# Mutating a minibinder against an HPr family protein

The target was an HPr family phosphocarrier protein from an unclassified Ammoniphilus.

Target sequence: MKKEVKITLASHCSSECLVRFVHEANRFKSYILLHQDELEINAKGLLGILHLLNTSEGEELILSAEGMDAEQAVAHLSKILRQPPESMKEGG

Starting binder sequence: DEEFRKILLEIAIKLVEVLRRNLGNPKRLKEDLEKFKEEVKKENGFNVIIYYEFPRIGGKVRIRIKFIFKDRKNNRKYTLDYDIIRRLKQ

The two are predicted to dock like this:
């Protein structure tokens, strides 16, 4: 099963946000990629994901997953990248 | 411990900048990574071992680099893997 979602990166997603993202990505069995410009970045690798620190606010990215848990993976991981630090919408 | 984790994250952030600015130039990448190894040894006392792999995938270039950081003073080892695919522009 393959699933893709479009994400606008939250302006405050710091290096610690990205560390959490990678940690959570490693919990899924799917092959997970984050697409930025001409790069396809393995979401389970911190060093590649740290490329996102150089991403402009509002830049659109594509999160894709392929595997038995792909739908759950993109749903969970996209929330991490979209969520502001004091989210009133997500359960703050 | 938390201080060790913070140091490794700071190193990783510096490392990704070296990697990012040298995409598409393997010679310059290797030169800058050797400088990076010396800086980490001087600043943190870690020895760094680097393994490179650049498999071809059709019209894409995969860049895989493994970094092994060895802290002899505290008998600790840490590995960072860099794994990206770069699409070639037409």

All structures and binding changes described here were computed, not measured.

## 1. Arg20→Leu/Lys89→Pro

Relative to the starting sequence, Arg20→Leu/Lys89→Pro made a poorer predicted binder. In the binder's first helix, Arg20 had rested against target His51 and Asn54, whereas leucine reached only His51. Position 89 stayed off the interface. The starting sequence remained the parent.

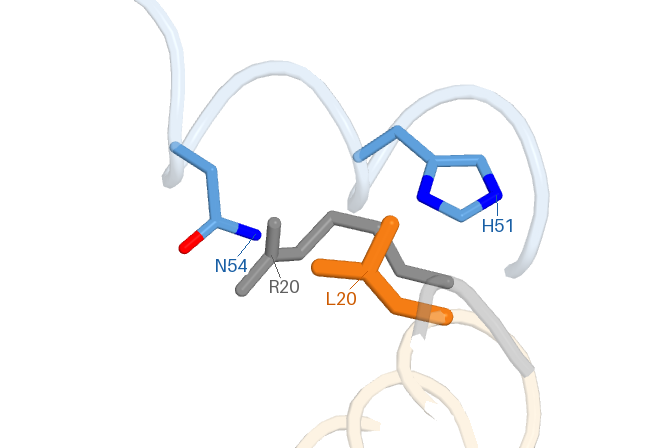
Arg20→Leu near target His51 and Asn54, with the old side chain gray, the new one orange and target residues blue. The close-ups each come from a single predicted structure, whose polar contacts are dashed; the text follows the consensus of the predictions, so the two can differ.

## 2. Asp81→Glu/Ile84→Val

The predicted call on Asp81→Glu/Ile84→Val was little change in binding. In the binder's third strand, either acid at 81 only grazed target Leu47, and the smaller valine still met target Ile41. Neither mutation was kept.

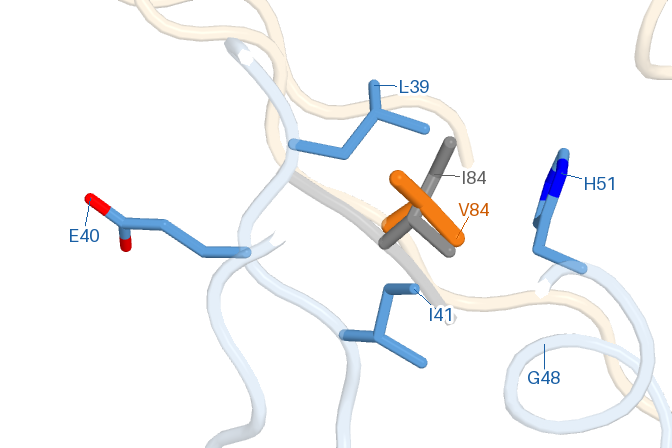
Ile84→Val among target Leu39, Glu40, Ile41, Gly48 and His51.

## 3. Arg20→Lys/Pro55→Val

In predicted binding, Arg20→Lys/Pro55→Val was an improvement. Lys20 lay against target His51 and lost Asn54, as leucine had, but retained a positive charge. Val55 made no lasting target contact, though replacing proline may have suited the binder's first strand. The contacts did not explain the gain. This mutant became the parent sequence.

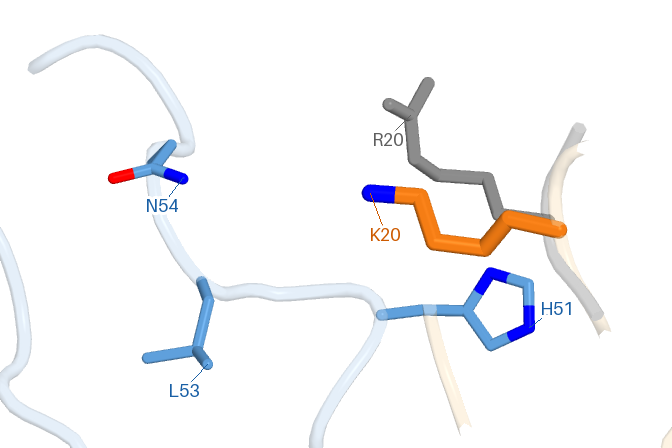
Arg20→Lys beside target His51, Leu53 and Asn54.

## 4. Leu15→Ile/Asp83→Gln

According to the model, Leu15→Ile/Asp83→Gln likely diminished binding. Ile15 still met target Leu47. Asp83 had hydrogen-bonded to target Asn42, including backbone to backbone, but glutamine only skimmed Ile41 and Asn42. Looser strand pairing may have outweighed new bonds from binder Lys20 to the target backbone. The parent sequence stayed.

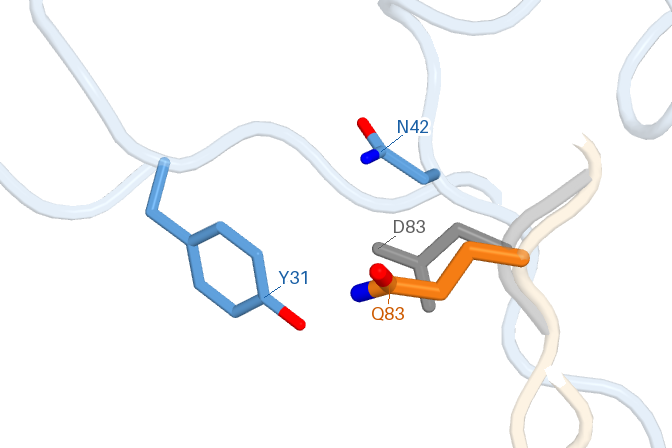
Asp83→Gln near target Tyr31 and Asn42.

## 5. Ile84→Tyr/Ile85→Val

The Ile84→Tyr/Ile85→Val mutant was expected to lose much affinity. Tyr84 reached beyond target Ile41 to Leu39 and His51, and Val85 preserved the backbone bond to target Glu40. However, binder Asp83 lost its backbone bond to Asn42, and binder Ile13 left Leu53. The bulky ring may have wedged the partners apart, and the mutant was dropped.

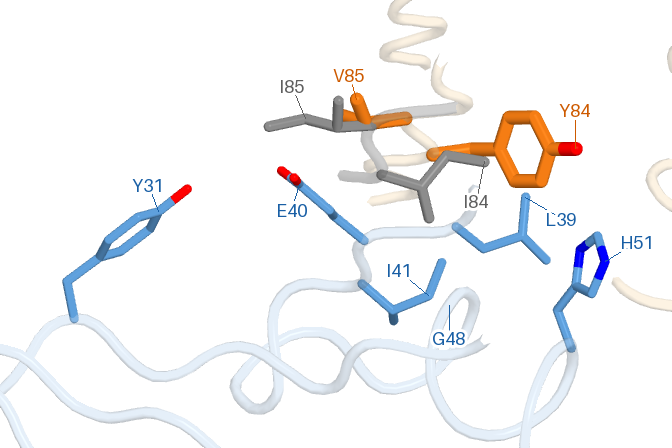
Ile84→Tyr/Ile85→Val with target Leu39, Glu40, Ile41 and His51.

## 6. Leu15→Met/Tyr82→Leu

Against the parent sequence, Leu15→Met/Tyr82→Leu made a far poorer predicted binder. Met15 stayed on target Leu47. Tyr82 had covered target Leu47, Gly48 and His51 and hydrogen-bonded to the histidine; leucine retained only Leu47. Losing the polar ring was a plausible cause. Both mutations were discarded.

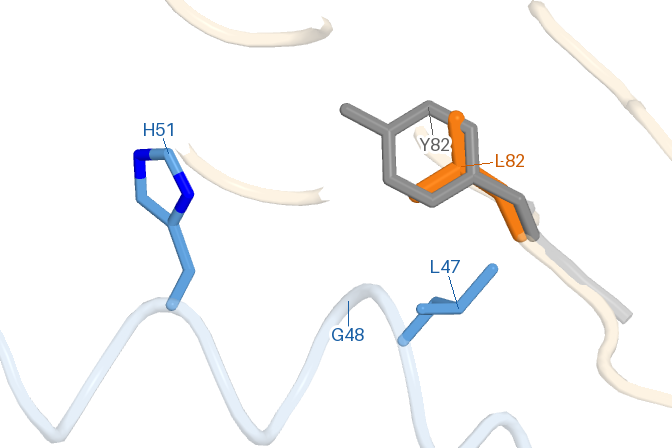
Tyr82→Leu facing target Leu47, Gly48 and His51.

## 7. Ala12→Phe/Arg87→Tyr

For Ala12→Phe/Arg87→Tyr, the prediction was reduced binding. Ala12 had brushed target Leu47 and Leu50, while phenylalanine leaned on Leu46. Tyr87 traded arginine's hydrogen bond to the target Asp37 backbone for one to Glu40, removing a positive charge near acidic residues. Binder Lys60 also lost its salt bridge to Glu40, and binder Asp83 its backbone bond to Asn42. The parent was unchanged.

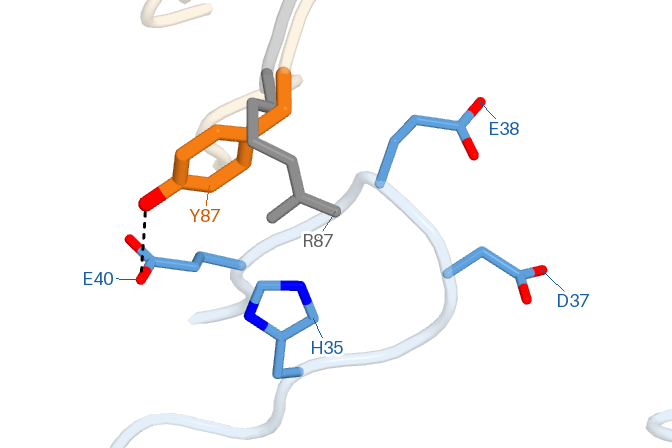
Arg87→Tyr near target Asp37, Glu38 and Glu40.

## 8. Asn75→Gly/Arg86→Lys

In computed binding, Asn75→Gly/Arg86→Lys was neither a gain nor a loss. Position 75 lay off the interface, and Lys86 rested on target Leu39 as arginine had, presumably through its hydrocarbon stem. Neither was carried forward.

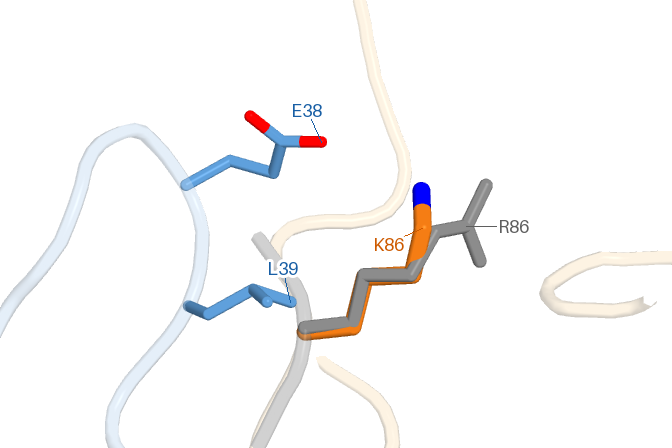
Arg86→Lys beside target Glu38 and Leu39.

## 9. Leu15→Lys/Leu19→Ala

The model indicated that Leu15→Lys/Leu19→Ala likely weakened binding sharply. Lys15 abandoned target Leu47, a hydrophobic partner ill suited to a charge. Position 19 had no stable target contact either way, but alanine may have loosened the binder's core. New backbone bonds from binder Asp81 to Leu46 and Leu47 evidently did not compensate, and the parent stood.

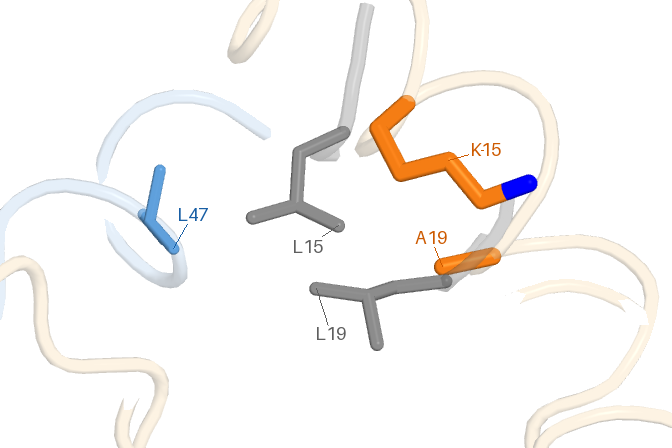
Leu15→Lys/Leu19→Ala near target Leu47.

## 10. Leu23→Phe/Lys60→Arg

The Leu23→Phe/Lys60→Arg mutant was predicted to lose affinity. Phe23, in a loop, still touched target Leu39, and Arg60, in the second strand, still formed a salt bridge to target Glu40. Binder Ile85 lost its packing against Glu40, but otherwise the contacts offered little explanation. The mutant was set aside.

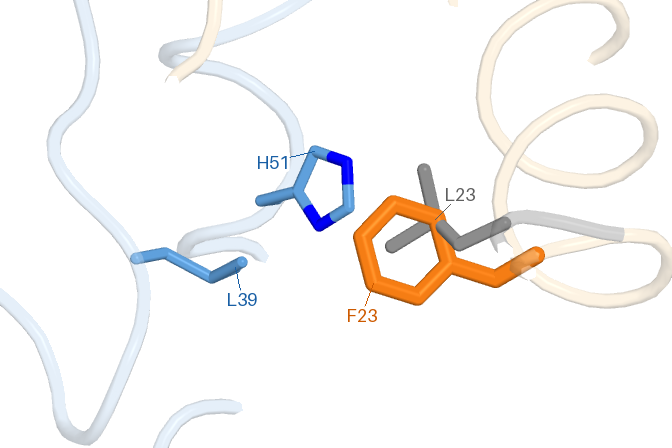
Leu23→Phe beside target Leu39 and His51.

## 11. Leu9→Phe/Leu80→Glu

Compared with the parent sequence, Leu9→Phe/Leu80→Glu gave a weaker modelled binder. Phe9 extended from target Ser15 to Val19, Leu46 and Leu50, although binder Ile13 lost Leu53. Glu80 hydrogen-bonded to the target Leu46 backbone but put a charge against Leu47, which may have cost more than the added contacts returned. Neither was retained.

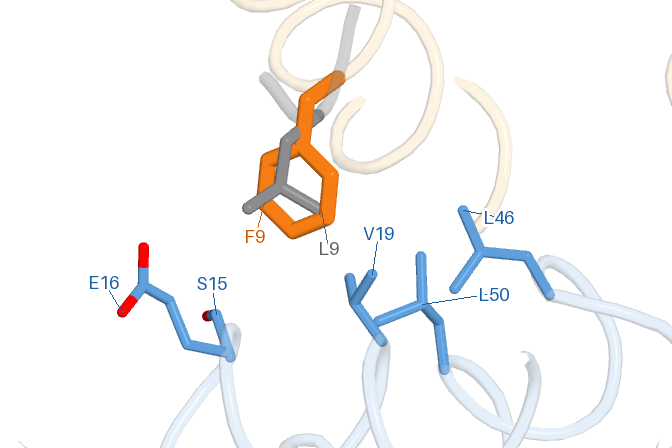
Leu9→Phe among target Ser15, Val19, Leu46 and Leu50.

## 12. Ile13→Ser/Phe67→Trp

The computed call on Ile13→Ser/Phe67→Trp was reduced binding. Ser13 gave up isoleucine's contact with target Leu53, and Trp67 only grazed target Leu47, where phenylalanine had sat firmly. Both changes thinned the hydrophobic packing, so either could have been responsible. The parent sequence remained.

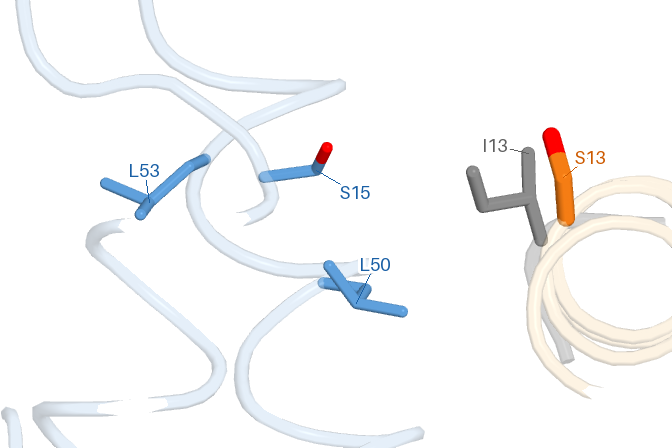
Ile13→Ser near target Ser15, Leu50 and Leu53.

## 13. Tyr82→Glu/Arg87→Lys

For predicted binding, Tyr82→Glu/Arg87→Lys was a large step backward. Glu82 kept target Leu47 and the hydrogen bond to His51, but lost the packing against Gly48 and His51. Lys87 gained a salt bridge to target Glu40 while losing the Asp37 bond and Glu38 packing. A hydrogen bond from position 82 was apparently not enough, and the mutant was dropped.

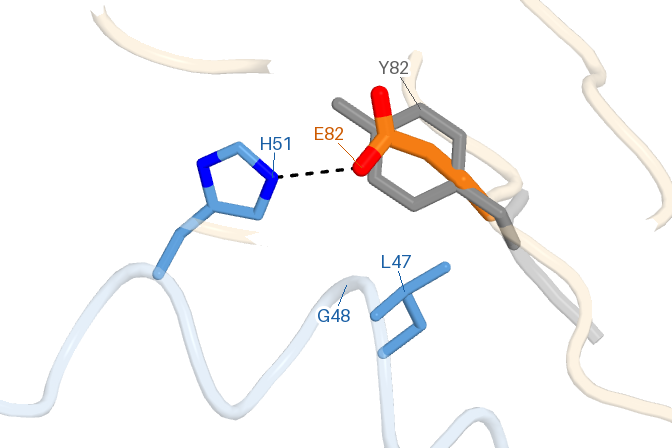
Tyr82→Glu facing target Leu47, Gly48 and His51.

## 14. Ala12→Tyr/Arg62→Val

By the model's account, Ala12→Tyr/Arg62→Val likely lowered binding. Like phenylalanine before it, Tyr12 settled against target Leu46 instead of Leu47 and Leu50, suggesting too little room for a ring. Val62 lost a faint contact with target Tyr31. The parent was kept.

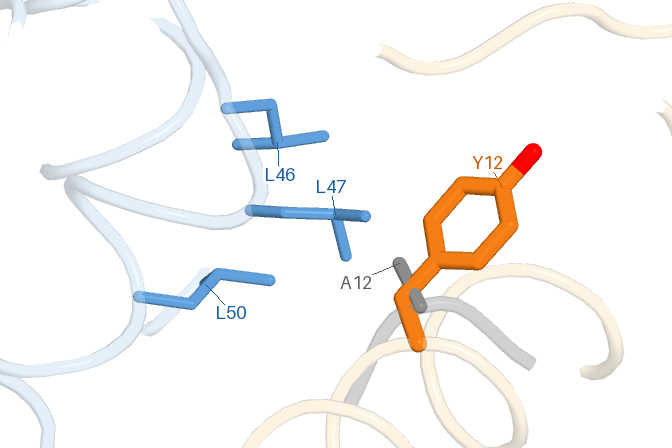
Ala12→Tyr beside target Leu46, Leu47 and Leu50.

## 15. Leu80→Met/Tyr82→His

The Leu80→Met/Tyr82→His mutant was expected to keep about the parent's affinity. Met80 preserved a hydrophobic contact with target Leu47. His82 held Leu47 and the His51 hydrogen bond, the same contacts as glutamate, so an uncharged polar ring may have been what mattered. Binder Ile13 and Leu19 also picked up target Ser15 and Leu47, respectively. The mutant was not adopted.

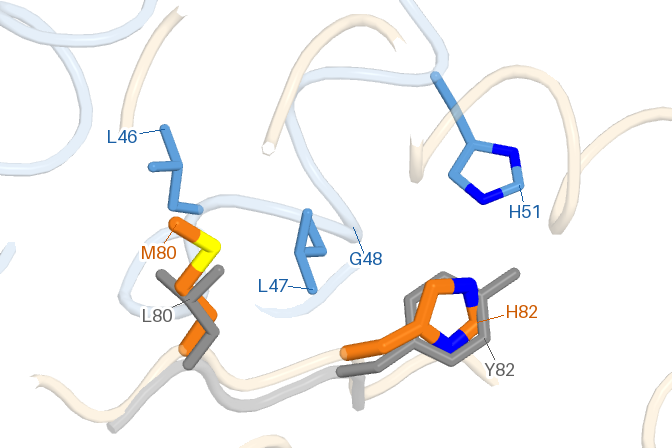
Leu80→Met/Tyr82→His with target Leu46, Leu47, Gly48 and His51.

## 16. Val16→Ser/Phe54→Val

Relative to the parent sequence, Val16→Ser/Phe54→Val made a better predicted binder. Val16 had simply rested against target Leu50 and His51. Serine nestled against Leu47 and Leu50 and hydrogen-bonded to His51 and to the backbone of Leu47 and His51. Binder Ile13 gained target Ser15 and Leu50, and binder Leu19 gained Leu47. The small hydroxyl side chain probably let the helices sit closer, though Val54, off the interface, may have contributed. This became the parent sequence.

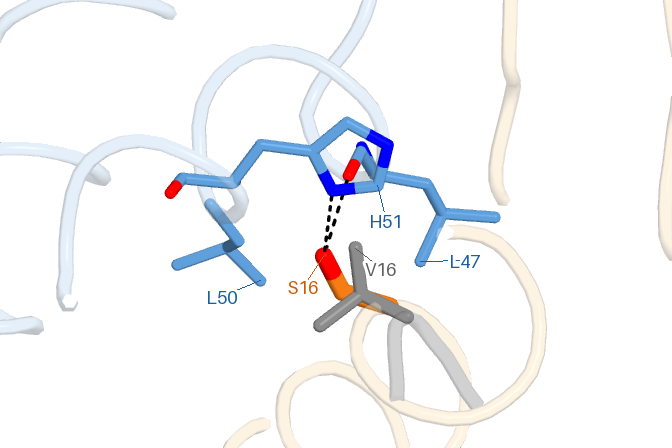
Val16→Ser against target Leu47, Leu50 and His51.

## 17. Asp81→Glu/Ile84→Val

On the new parent, the predicted call on Asp81→Glu/Ile84→Val was again little change. Asp81 by now had a backbone bond to target Leu47, which gave way to glancing contacts with glutamate, so that bond seemed dispensable. Val84 still met target Ile41. Neither mutation was kept.

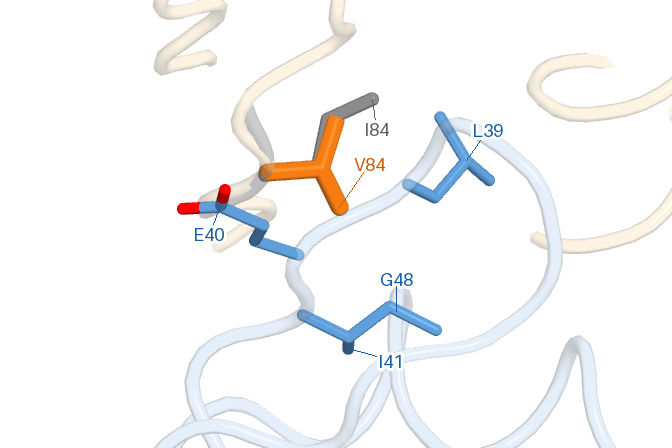
Ile84→Val with target Leu39, Glu40, Ile41 and Gly48.

## 18. Arg5→Leu/Phe67→Arg

In modelled binding, Arg5→Leu/Phe67→Arg was a major setback. Position 5 stayed clear of the target. Arg67 only skimmed target Leu47, as tryptophan had, and brought a charge to a hydrophobic patch, the likelier cause. A new salt bridge from binder Arg86 to target Glu38 did not rescue the mutant, which was discarded.

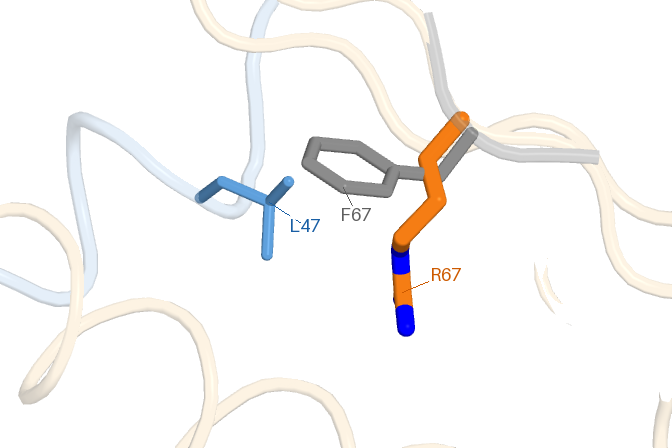
Phe67→Arg near target Leu47.

## The best design and what the predictions favored

Mutant 16, carrying Val16→Ser/Arg20→Lys/Phe54→Val/Pro55→Val, was best overall, with a confidently modelled interface and better predicted binding than the start.

Final binder sequence: DEEFRKILLEIAIKLSEVLKRNLGNPKRLKEDLEKFKEEVKKENGFNVIIYYEVVRIGGKVRIRIKFIFKDRKNNRKYTLDYDIIRRLKQ

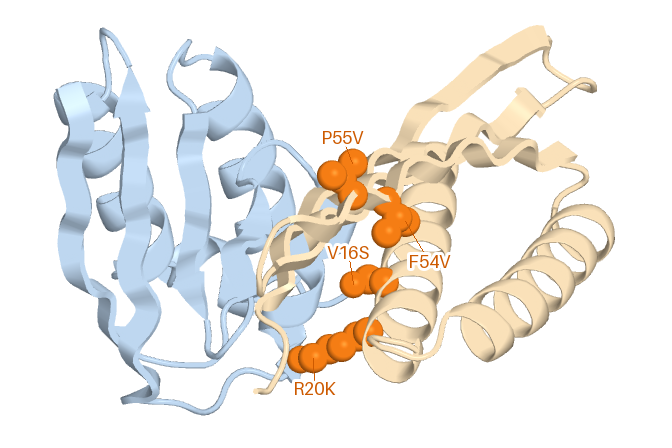
The final complex, with the target pale blue, the binder pale orange and side chains that differ from the start as orange spheres.

Because mutations came in pairs, the preferences at single positions remained inferences. The predictions favored a hydrophobic collar around target Leu47, made of binder Leu15, Leu19, Phe67 and leucine or methionine at 80, with Ile13 covering target Leu50 and Leu53. Around target His51 they favored a small hydrogen-bonding serine at 16, lysine at 20, and tyrosine or histidine at 82.

Along the target's strand from Glu38 to Asn42, they favored backbone pairing through binder Asp83, Ile85 and Arg87, with isoleucine or valine at 84 against Ile41 and binder Lys60 countering Glu40.

They disfavored charges at binder positions 15, 67, 80 and 82, bulky rings at 12 and 84, and changes that loosened the strand pairing, even when those changes added contacts elsewhere.